Client: The target is a DUF1573 domain-containing protein from Alistipes: MAAKTTRMIRTILLIAASCLAWLGAGAQQYEGAHLKFESSFHNFGSVPRWGGDLVWEFEYTNDGSAPLVIVRAQTTCSCLKVSHSKRPLAPGETAVIRVVYEPHKNEPGTFSKVIQIYSNSVSGRELITVCGNSLDTE

The starting binder is a nanobody: QVQLVESGGGLVQAGDSLRLSCAASGRTDNIPFMGWFRQAPGKERERVASILLGSGKTDYADSVKGRFTISRDNAKRTLYLQMNTLKPEDTAVYYCAASSFDDYDYWGQGTQVTVSS

The two are predicted to dock like this:
């Protein structure tokens, strides 16, 4: 009689402790893949128009729970070249998208170029931007 | 078009340290990512550590965090893996790897690391 009651109480406490431990597990961010840029914006500053190509690598992390795939990067300017991996990026991992801007292919002056990043991210299409001021010099 | 050559493997005792090197040559301008992988007998190849060559940001497998350090020299042509507090379970063939933006993988020949108890 008393032994059965004591064993039942101990069993309930162990189950409760296990459930509390699971409830205390780390916070979940996103259900599905999620593309998070460290920064979605880069300013090259003032640069010589004829001083060669400008290169920036945009870091991103998959802070979701499923593999992230970059499907394409879309630009409308031949002055931009964009490189990215097509492989699935595992949750918690980081990769880069490389952007090359060719100032000599445009008029001098201030520029702002937007790139559309398409992926399976739950947030949908993301935008990254490079800007600067191209000086008509060497 | 990228060649990777590992060195620095060998036989050591548990608790010892060892530093692996990877010399990179060829056309490395399209390589954003390098890392160390290992394969123990009868197991799948696993990532040990990786580095983004632009920023220098690193990432480690949970099993080596706090013991292993990935780094590169200032010329960015040699990749290192400093392995401290080695354990028998670290015994494996260690590979240097690089991935291009075109998703081509380049692998070194591998270097054996054996940790005796």
């Amino acid at each position: 009689m008393a032994a059965k009651t004591t064993r039942m109480i101990r069993t309930i406490l162990l189950i409760a402790a296990s459930c509390l431990a699971w409830l205390g597990a780390g916070a979940q961010q996103y259900e599905g893949a999620h593309l998070k840029f460290e920064s979605s914006f880069h300013n090259f500053g003032s640069v010589p128009r004829w001083g060669g190509d400008l290169v920036w690598e945009f870091e991103y992390t998959n802070d979701g729970s499923a593999p992230l795939v970059i499907v394409r990067a879309q630009t409308t300017c031949s002055c931009l070249k964009v490189s990215h991996s097509k492989r699935p990026l595992a949750p918690g991992e980081t990769a880069v998208i490389r952007v090359v801007y060719e100032p000599h292919k445009n008029e001098p002056g201030t520029f702002s170029k937007v790139i559309q990043i398409y992926s399976n991210s739950v947030s949908g299409r993301e935008l990254i931007t490079v800007c600067g001021n191209s000086l008509d010099t060497e | 078009q990228v060649q990777l050559v590992e060195s620095g493997g060998g036989l050591v005792q548990a608790g010892d340290s060892l530093r692996l090197s990877c010399a990179a040559s060829g056309r490395t301008d399209n390589i954003p990512f390098m890392g160390w992988f290992r394969q123990a007998p009868g197991k799948e190849r696993e990532r040990v550590a990786s580095i983004l060559l632009g920023s220098g940001k690193t990432d480690y497998a949970d099993s080596v965090k706090g013991r292993f350090t990935i780094s590169r020299d200032n010329a960015k042509r040699t990749l290192y893996l400093q392995m401290n507090t080695l354990k028998p379970e670290d015994t494996a063939v260690y590979y240097c790897a690089a991935s291009s933006f075109d998703d081509y993988d380049y692998w070194g020949q591998g270097t054996q690391v054996t940790v005796s108890s």

Where do they meet?

Consultant: Numbering each chain sequentially, the binder's CDR1 and CDR2 lie against target strands carrying E59, V96 and R98, while CDR3 also reaches the target's S83 to R87 stretch. All structures and outcomes here are predicted, not measured, and real binding may differ.

Client: The first round is L53A, at a CDR2 leucine with no consistent target contact. Is the variant predicted to bind more strongly?

Consultant: No, it is predicted to bind more weakly. The binder docks differently, with A53 just grazing target L127. The contacts don't explain the loss.

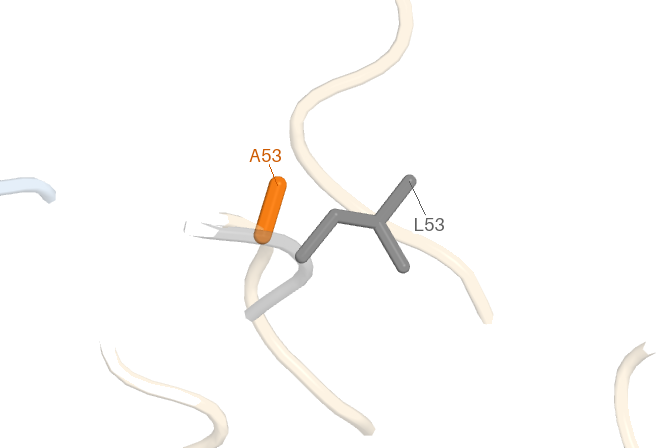
L53A, with the old binder laid onto the new pose: old side chain gray, new one orange, and no target residue (blue elsewhere) near enough to draw. These views use one predicted model apiece and draw its polar contacts as dashes; the discussion ignores those that don't recur across predictions.

Client: In CDR3, S99 only brushes target R87. Assess whether S99F damages binding.

Consultant: It does; predicted binding suffers badly, and no reliable pose emerges. A bulky ring may not fit here, or may distort the loop.

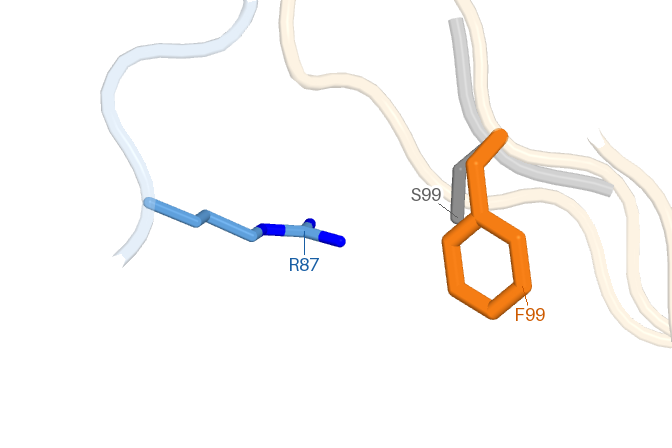
S99F laid onto the earlier pose, with target R87.

Client: CDR1's P32 rests on target V96, and CDR3's Y104 skims target R87. Can P32Y with Y104D be regarded as beneficial?

Consultant: Yes, the pair is predicted to help and joins the baseline. Y32 and D104 keep those same contacts, but the pose shifts and binder I31 gains a backbone hydrogen bond to target R98. That may underlie the gain, though neither mutation can be credited alone.

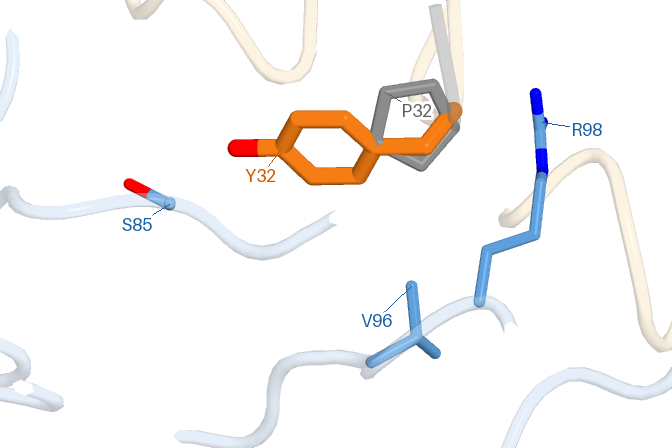
P32Y, with the old binder laid onto the new pose, beside target S85, V96 and R98.

Client: Binder D103 hydrogen-bonds with target S85, K86 and R87, and forms a salt bridge with R87. How does D103L rate for affinity?

Consultant: Strongly negative, the predictions say, with no dependable pose. Leucine has neither the charge nor the side-chain hydrogen bonding that this polar loop seems to need.

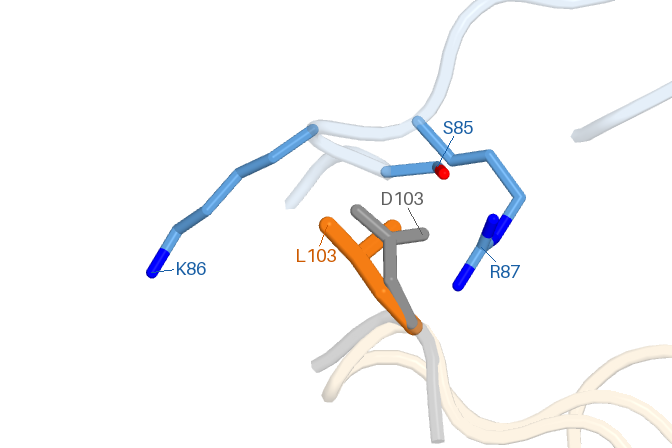
D103L beside target S85, K86 and R87.

Client: Binder L52 lightly touches target E59 and V96, while F101 lies against target S83, H84, V96 and R98. Is L52R with F101L predicted to bind more strongly?

Consultant: No, weaker binding is expected. R52 hydrogen-bonds to the backbone of target T94, and L101 loses target V96. Reduced hydrophobic packing could contribute, but this round cannot separate the mutations.

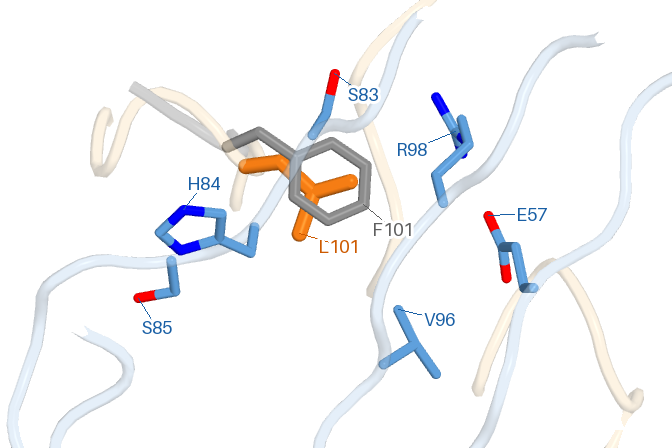
F101L amid target S83, H84, V96 and R98.

Client: The backbone of binder G54 hydrogen-bonds to target E57. Does G54F damage binding?

Consultant: It doesn't; predicted binding improves, and G54F is carried forward. The ring settles against target V55, W56 and E57. Covering that strand probably outweighs the loss of the glycine's hydrogen bond and binder I31's bond to target R98.

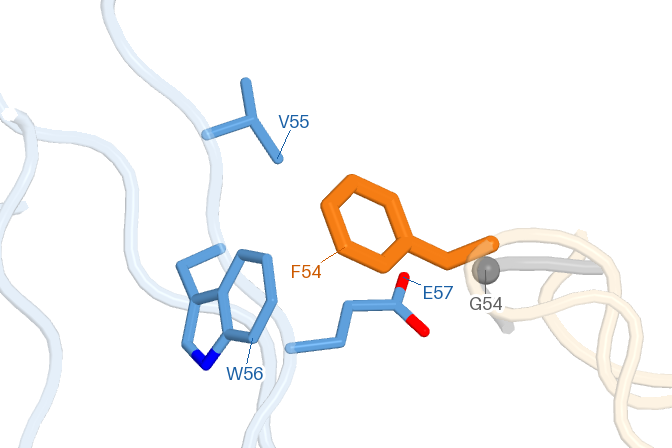
G54F beside target V55, W56 and E57.

Client: Binder F101 still covers target S83, H84, V96 and R98, and binder D105 forms a salt bridge with target R87. Can F101W with D105E count as beneficial?

Consultant: No, it is predicted to be highly detrimental, leaving no credible pose. Both mutations preserve chemistry but add size, so the fit may be tight at either position or both.

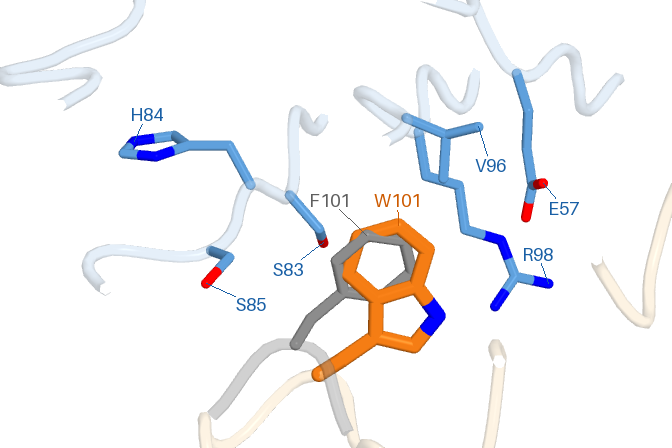
F101W amid target S83, H84, V96 and R98.

Client: Binder L52 now rests against target E59 and V96. Rate L52R alone as positive, negative or null.

Consultant: Null, most likely, for predicted affinity, so leucine stays. R52 hydrogen-bonds to target T94's backbone and binder I31 regains its bond to target R98, but binder S55 loses its bond to target E59. These changes may cancel.

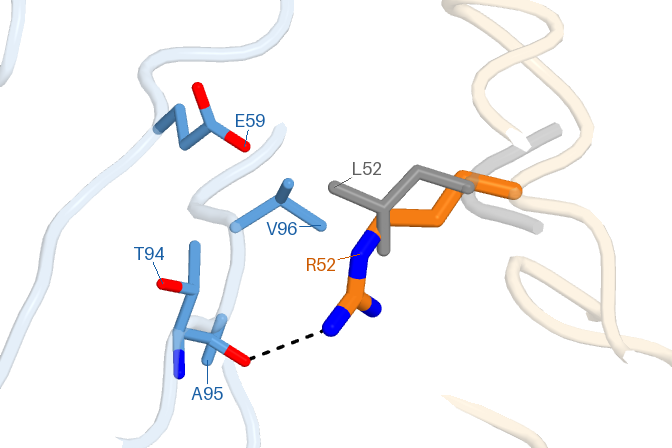
L52R near target E59, T94, A95 and V96.

Client: Binder D103 still holds the target's S85 to R87 loop. Is D103V predicted to bind more strongly?

Consultant: No, far more weakly in the prediction, with no trustworthy pose. Hydrophobic side chains of different sizes fare alike here, suggesting that the missing carboxylate is the problem.

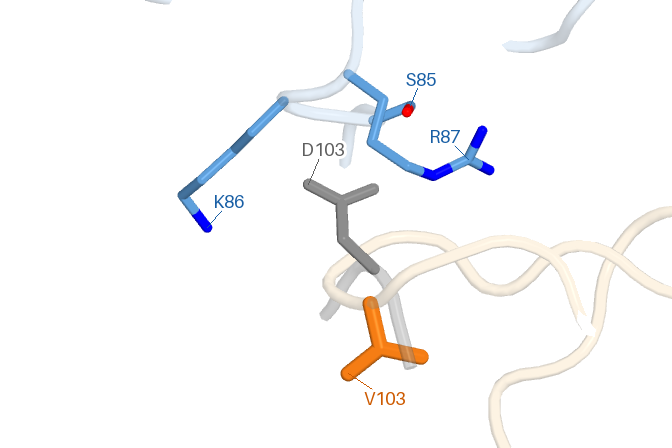
D103V beside target S85, K86 and R87.

Client: Binder N30 grazes target R98, and F54 covers target V55, W56 and E57. Assess whether N30E with F54S damages binding.

Consultant: It does; modelled binding suffers greatly. E30 finds no lasting contact, and S54 reaches only target E57, with a hydrogen bond. Binder D103 gains packing against target K86 but loses its salt bridge to R87. Removing the ring plausibly hurts, though N30E may too.

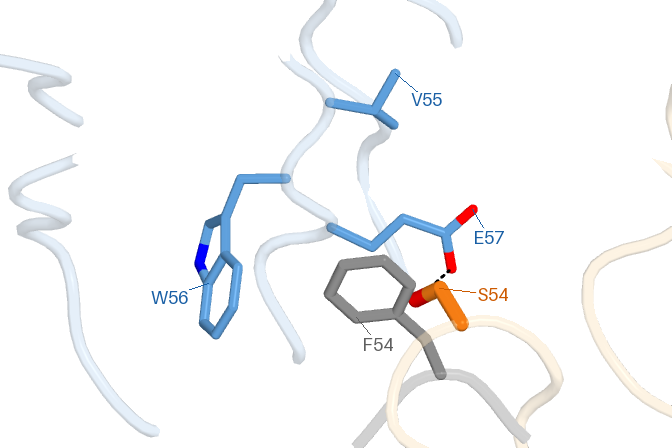
F54S beside target V55, W56 and E57.

Client: Binder L52 contacts target E59 and V96, and binder K57 forms a salt bridge with that same E59. Can L52R with K57R be regarded as beneficial?

Consultant: No, it is predicted to be inconsequential, and the baseline stands. R52 packs and hydrogen-bonds with target T94, R57 pairs with target E38 and E59, and binder I31 again bonds to target R98. Extra polar contacts need not pay off, perhaps because they displace bound water.

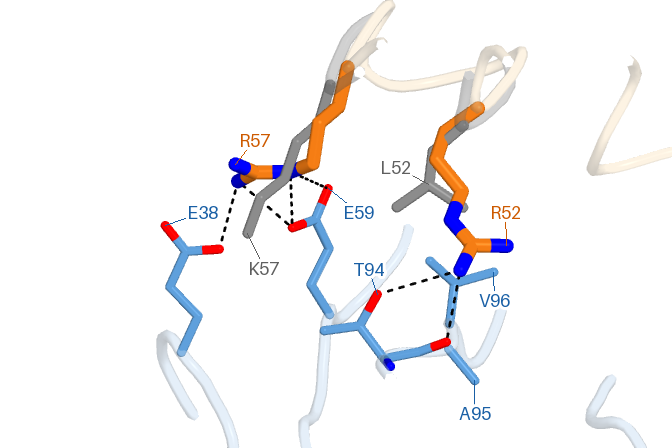
L52R and K57R near target E38, E59, T94 and V96.

Client: How does F101L rate alone, replacing the binder's ring on target S83, H84, V96 and R98?

Consultant: Most likely null for computed affinity, so F101 remains. L101 loses target V96, but binder N30 gains a hydrogen bond to target R98 and binder Y32 meets target A95, possibly compensating. On this baseline, neither L52R nor F101L alone repeats their earlier joint loss.

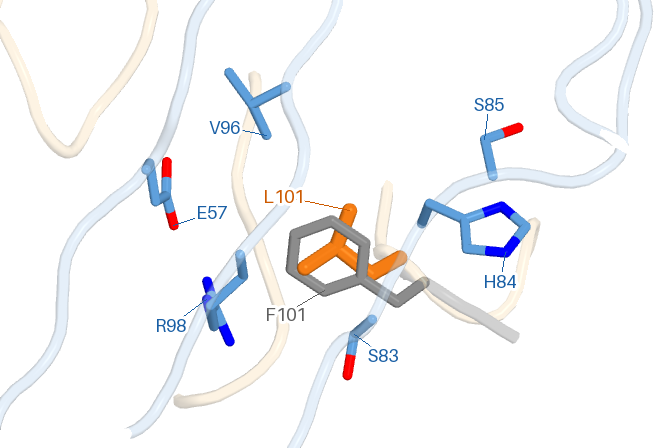
F101L amid target S83, H84, V96 and R98.

Client: Binder F54 lies on target V55, W56 and E57, and binder K57 pairs with target E59. Is F54L with K57Y predicted to bind more strongly?

Consultant: No, much weaker binding is expected, and the pose is uncertain. Losing both the ring at 54 and the positive charge at 57 is a plausible cause, but their shares are unknown.

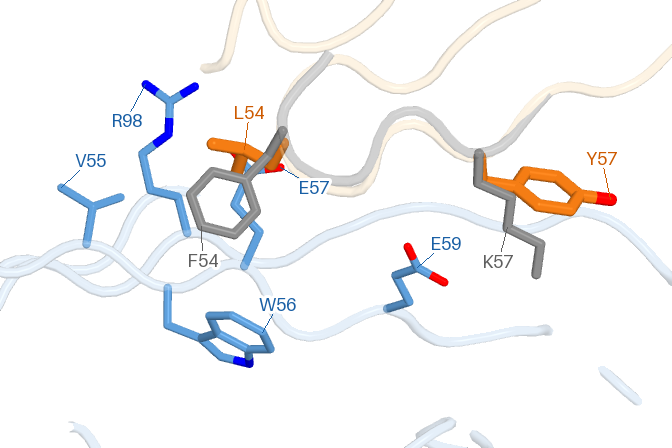
F54L and K57Y laid onto the earlier pose, with target V55, W56, E57 and E59.

Client: Suppose F54L, on that same strand, comes with N30D, where the binder brushes target R98. Does that damage binding?

Consultant: It does; predicted binding suffers. D30 and L54 touch the same target residues as before. Leucine may cover the strand less well than a flat ring, although N30D could also be responsible.

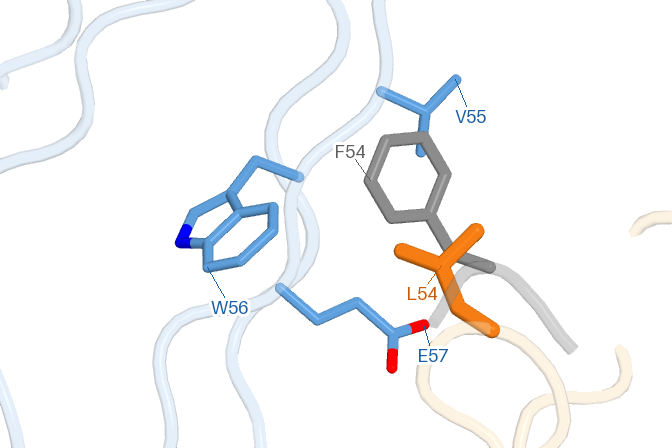
F54L beside target V55, W56 and E57.

Client: Can L52Y, at the binder leucine lying on target E59 and V96, be considered beneficial?

Consultant: No, its predicted effect is negligible, and it isn't kept. Y52 retains target V96 and hydrogen-bonds to target T94's backbone. As with L52R alone, the binder gains I31's hydrogen bond and loses S55's, apparently an even trade.

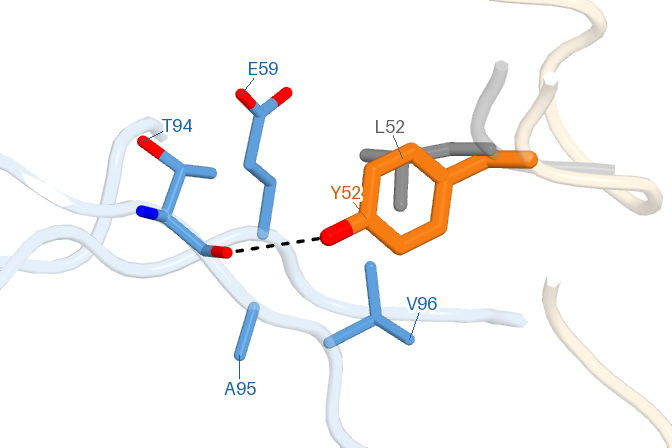
L52Y near target E59, T94, A95 and V96.

Client: Binder K57 has its salt bridge to target E59. Rate K57R by itself.

Consultant: Positive, most likely: predicted affinity rises, and it enters the baseline. R57 keeps the salt bridge and also leans on target T94, probably helped by its broad guanidinium group. In the earlier pairing, R52 occupied T94, which may be why no gain appeared.

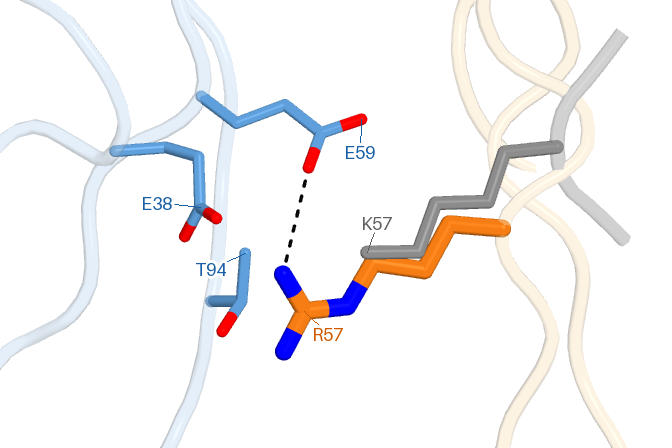
K57R near target E38, E59 and T94.

Client: CDR3's Y106 makes no persistent target contact. Is Y106F predicted to bind more strongly?

Consultant: No, predicted binding is comparable, so Y106 stays. F106 also lacks a stable contact, suggesting the hydroxyl matters little. Binder R57 adds a salt bridge to target E38 without evident benefit.

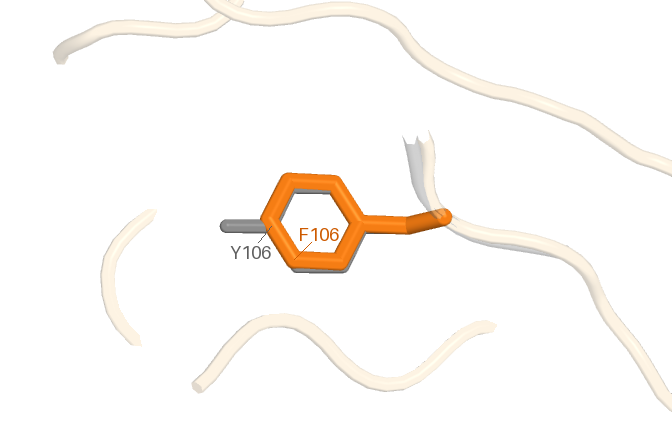
Y106F, with the old binder laid onto the new pose and no target residue near enough to draw.

Client: Which design is best overall?

Consultant: The one carrying P32Y, G54F, K57R and Y104D: QVQLVESGGGLVQAGDSLRLSCAASGRTDNIYFMGWFRQAPGKERERVASILLFSGRTDYADSVKGRFTISRDNAKRTLYLQMNTLKPEDTAVYYCAASSFDDDDYWGQGTQVTVSS

It is predicted to bind far better than the start, with a confidently modelled interface.

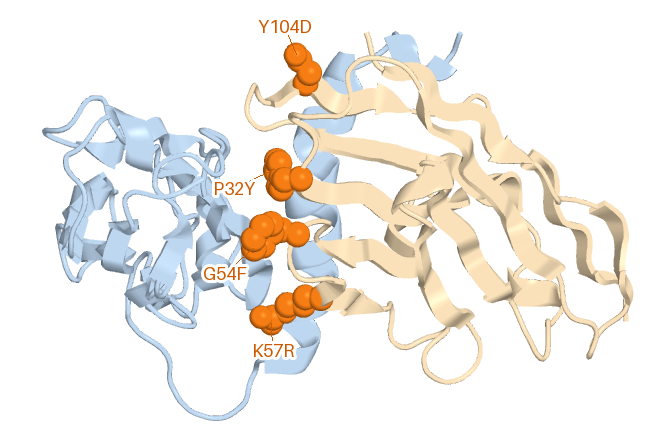
The final complex, target pale blue and binder pale orange, with side chains that differ from the start as orange spheres.

Client: So what does this target want from a binder?

Consultant: The predictions favor aspartate at binder position 103 against the target's S85 to R87 loop, with binder D105 also pairing with R87. In CDR2, they favor an aromatic ring at 54 over target V55 to E57, and arginine at 57 reaching target E59 and T94.

Binder Y32, L52 and F101 surround target V96, though Y32's benefit is seen only together with D104. As single mutations, arginine or tyrosine is tolerated at 52, and leucine at 101. Binder D29, S55 and framework R47 add polar links to target R98, E59 and E93 respectively, but their importance is untested.

The predictions disfavor hydrophobic residues at binder position 103, phenylalanine at 99 and alanine at 53. They also argue against enlarging 101 and 105 together, and against combinations that give up the ring at 54.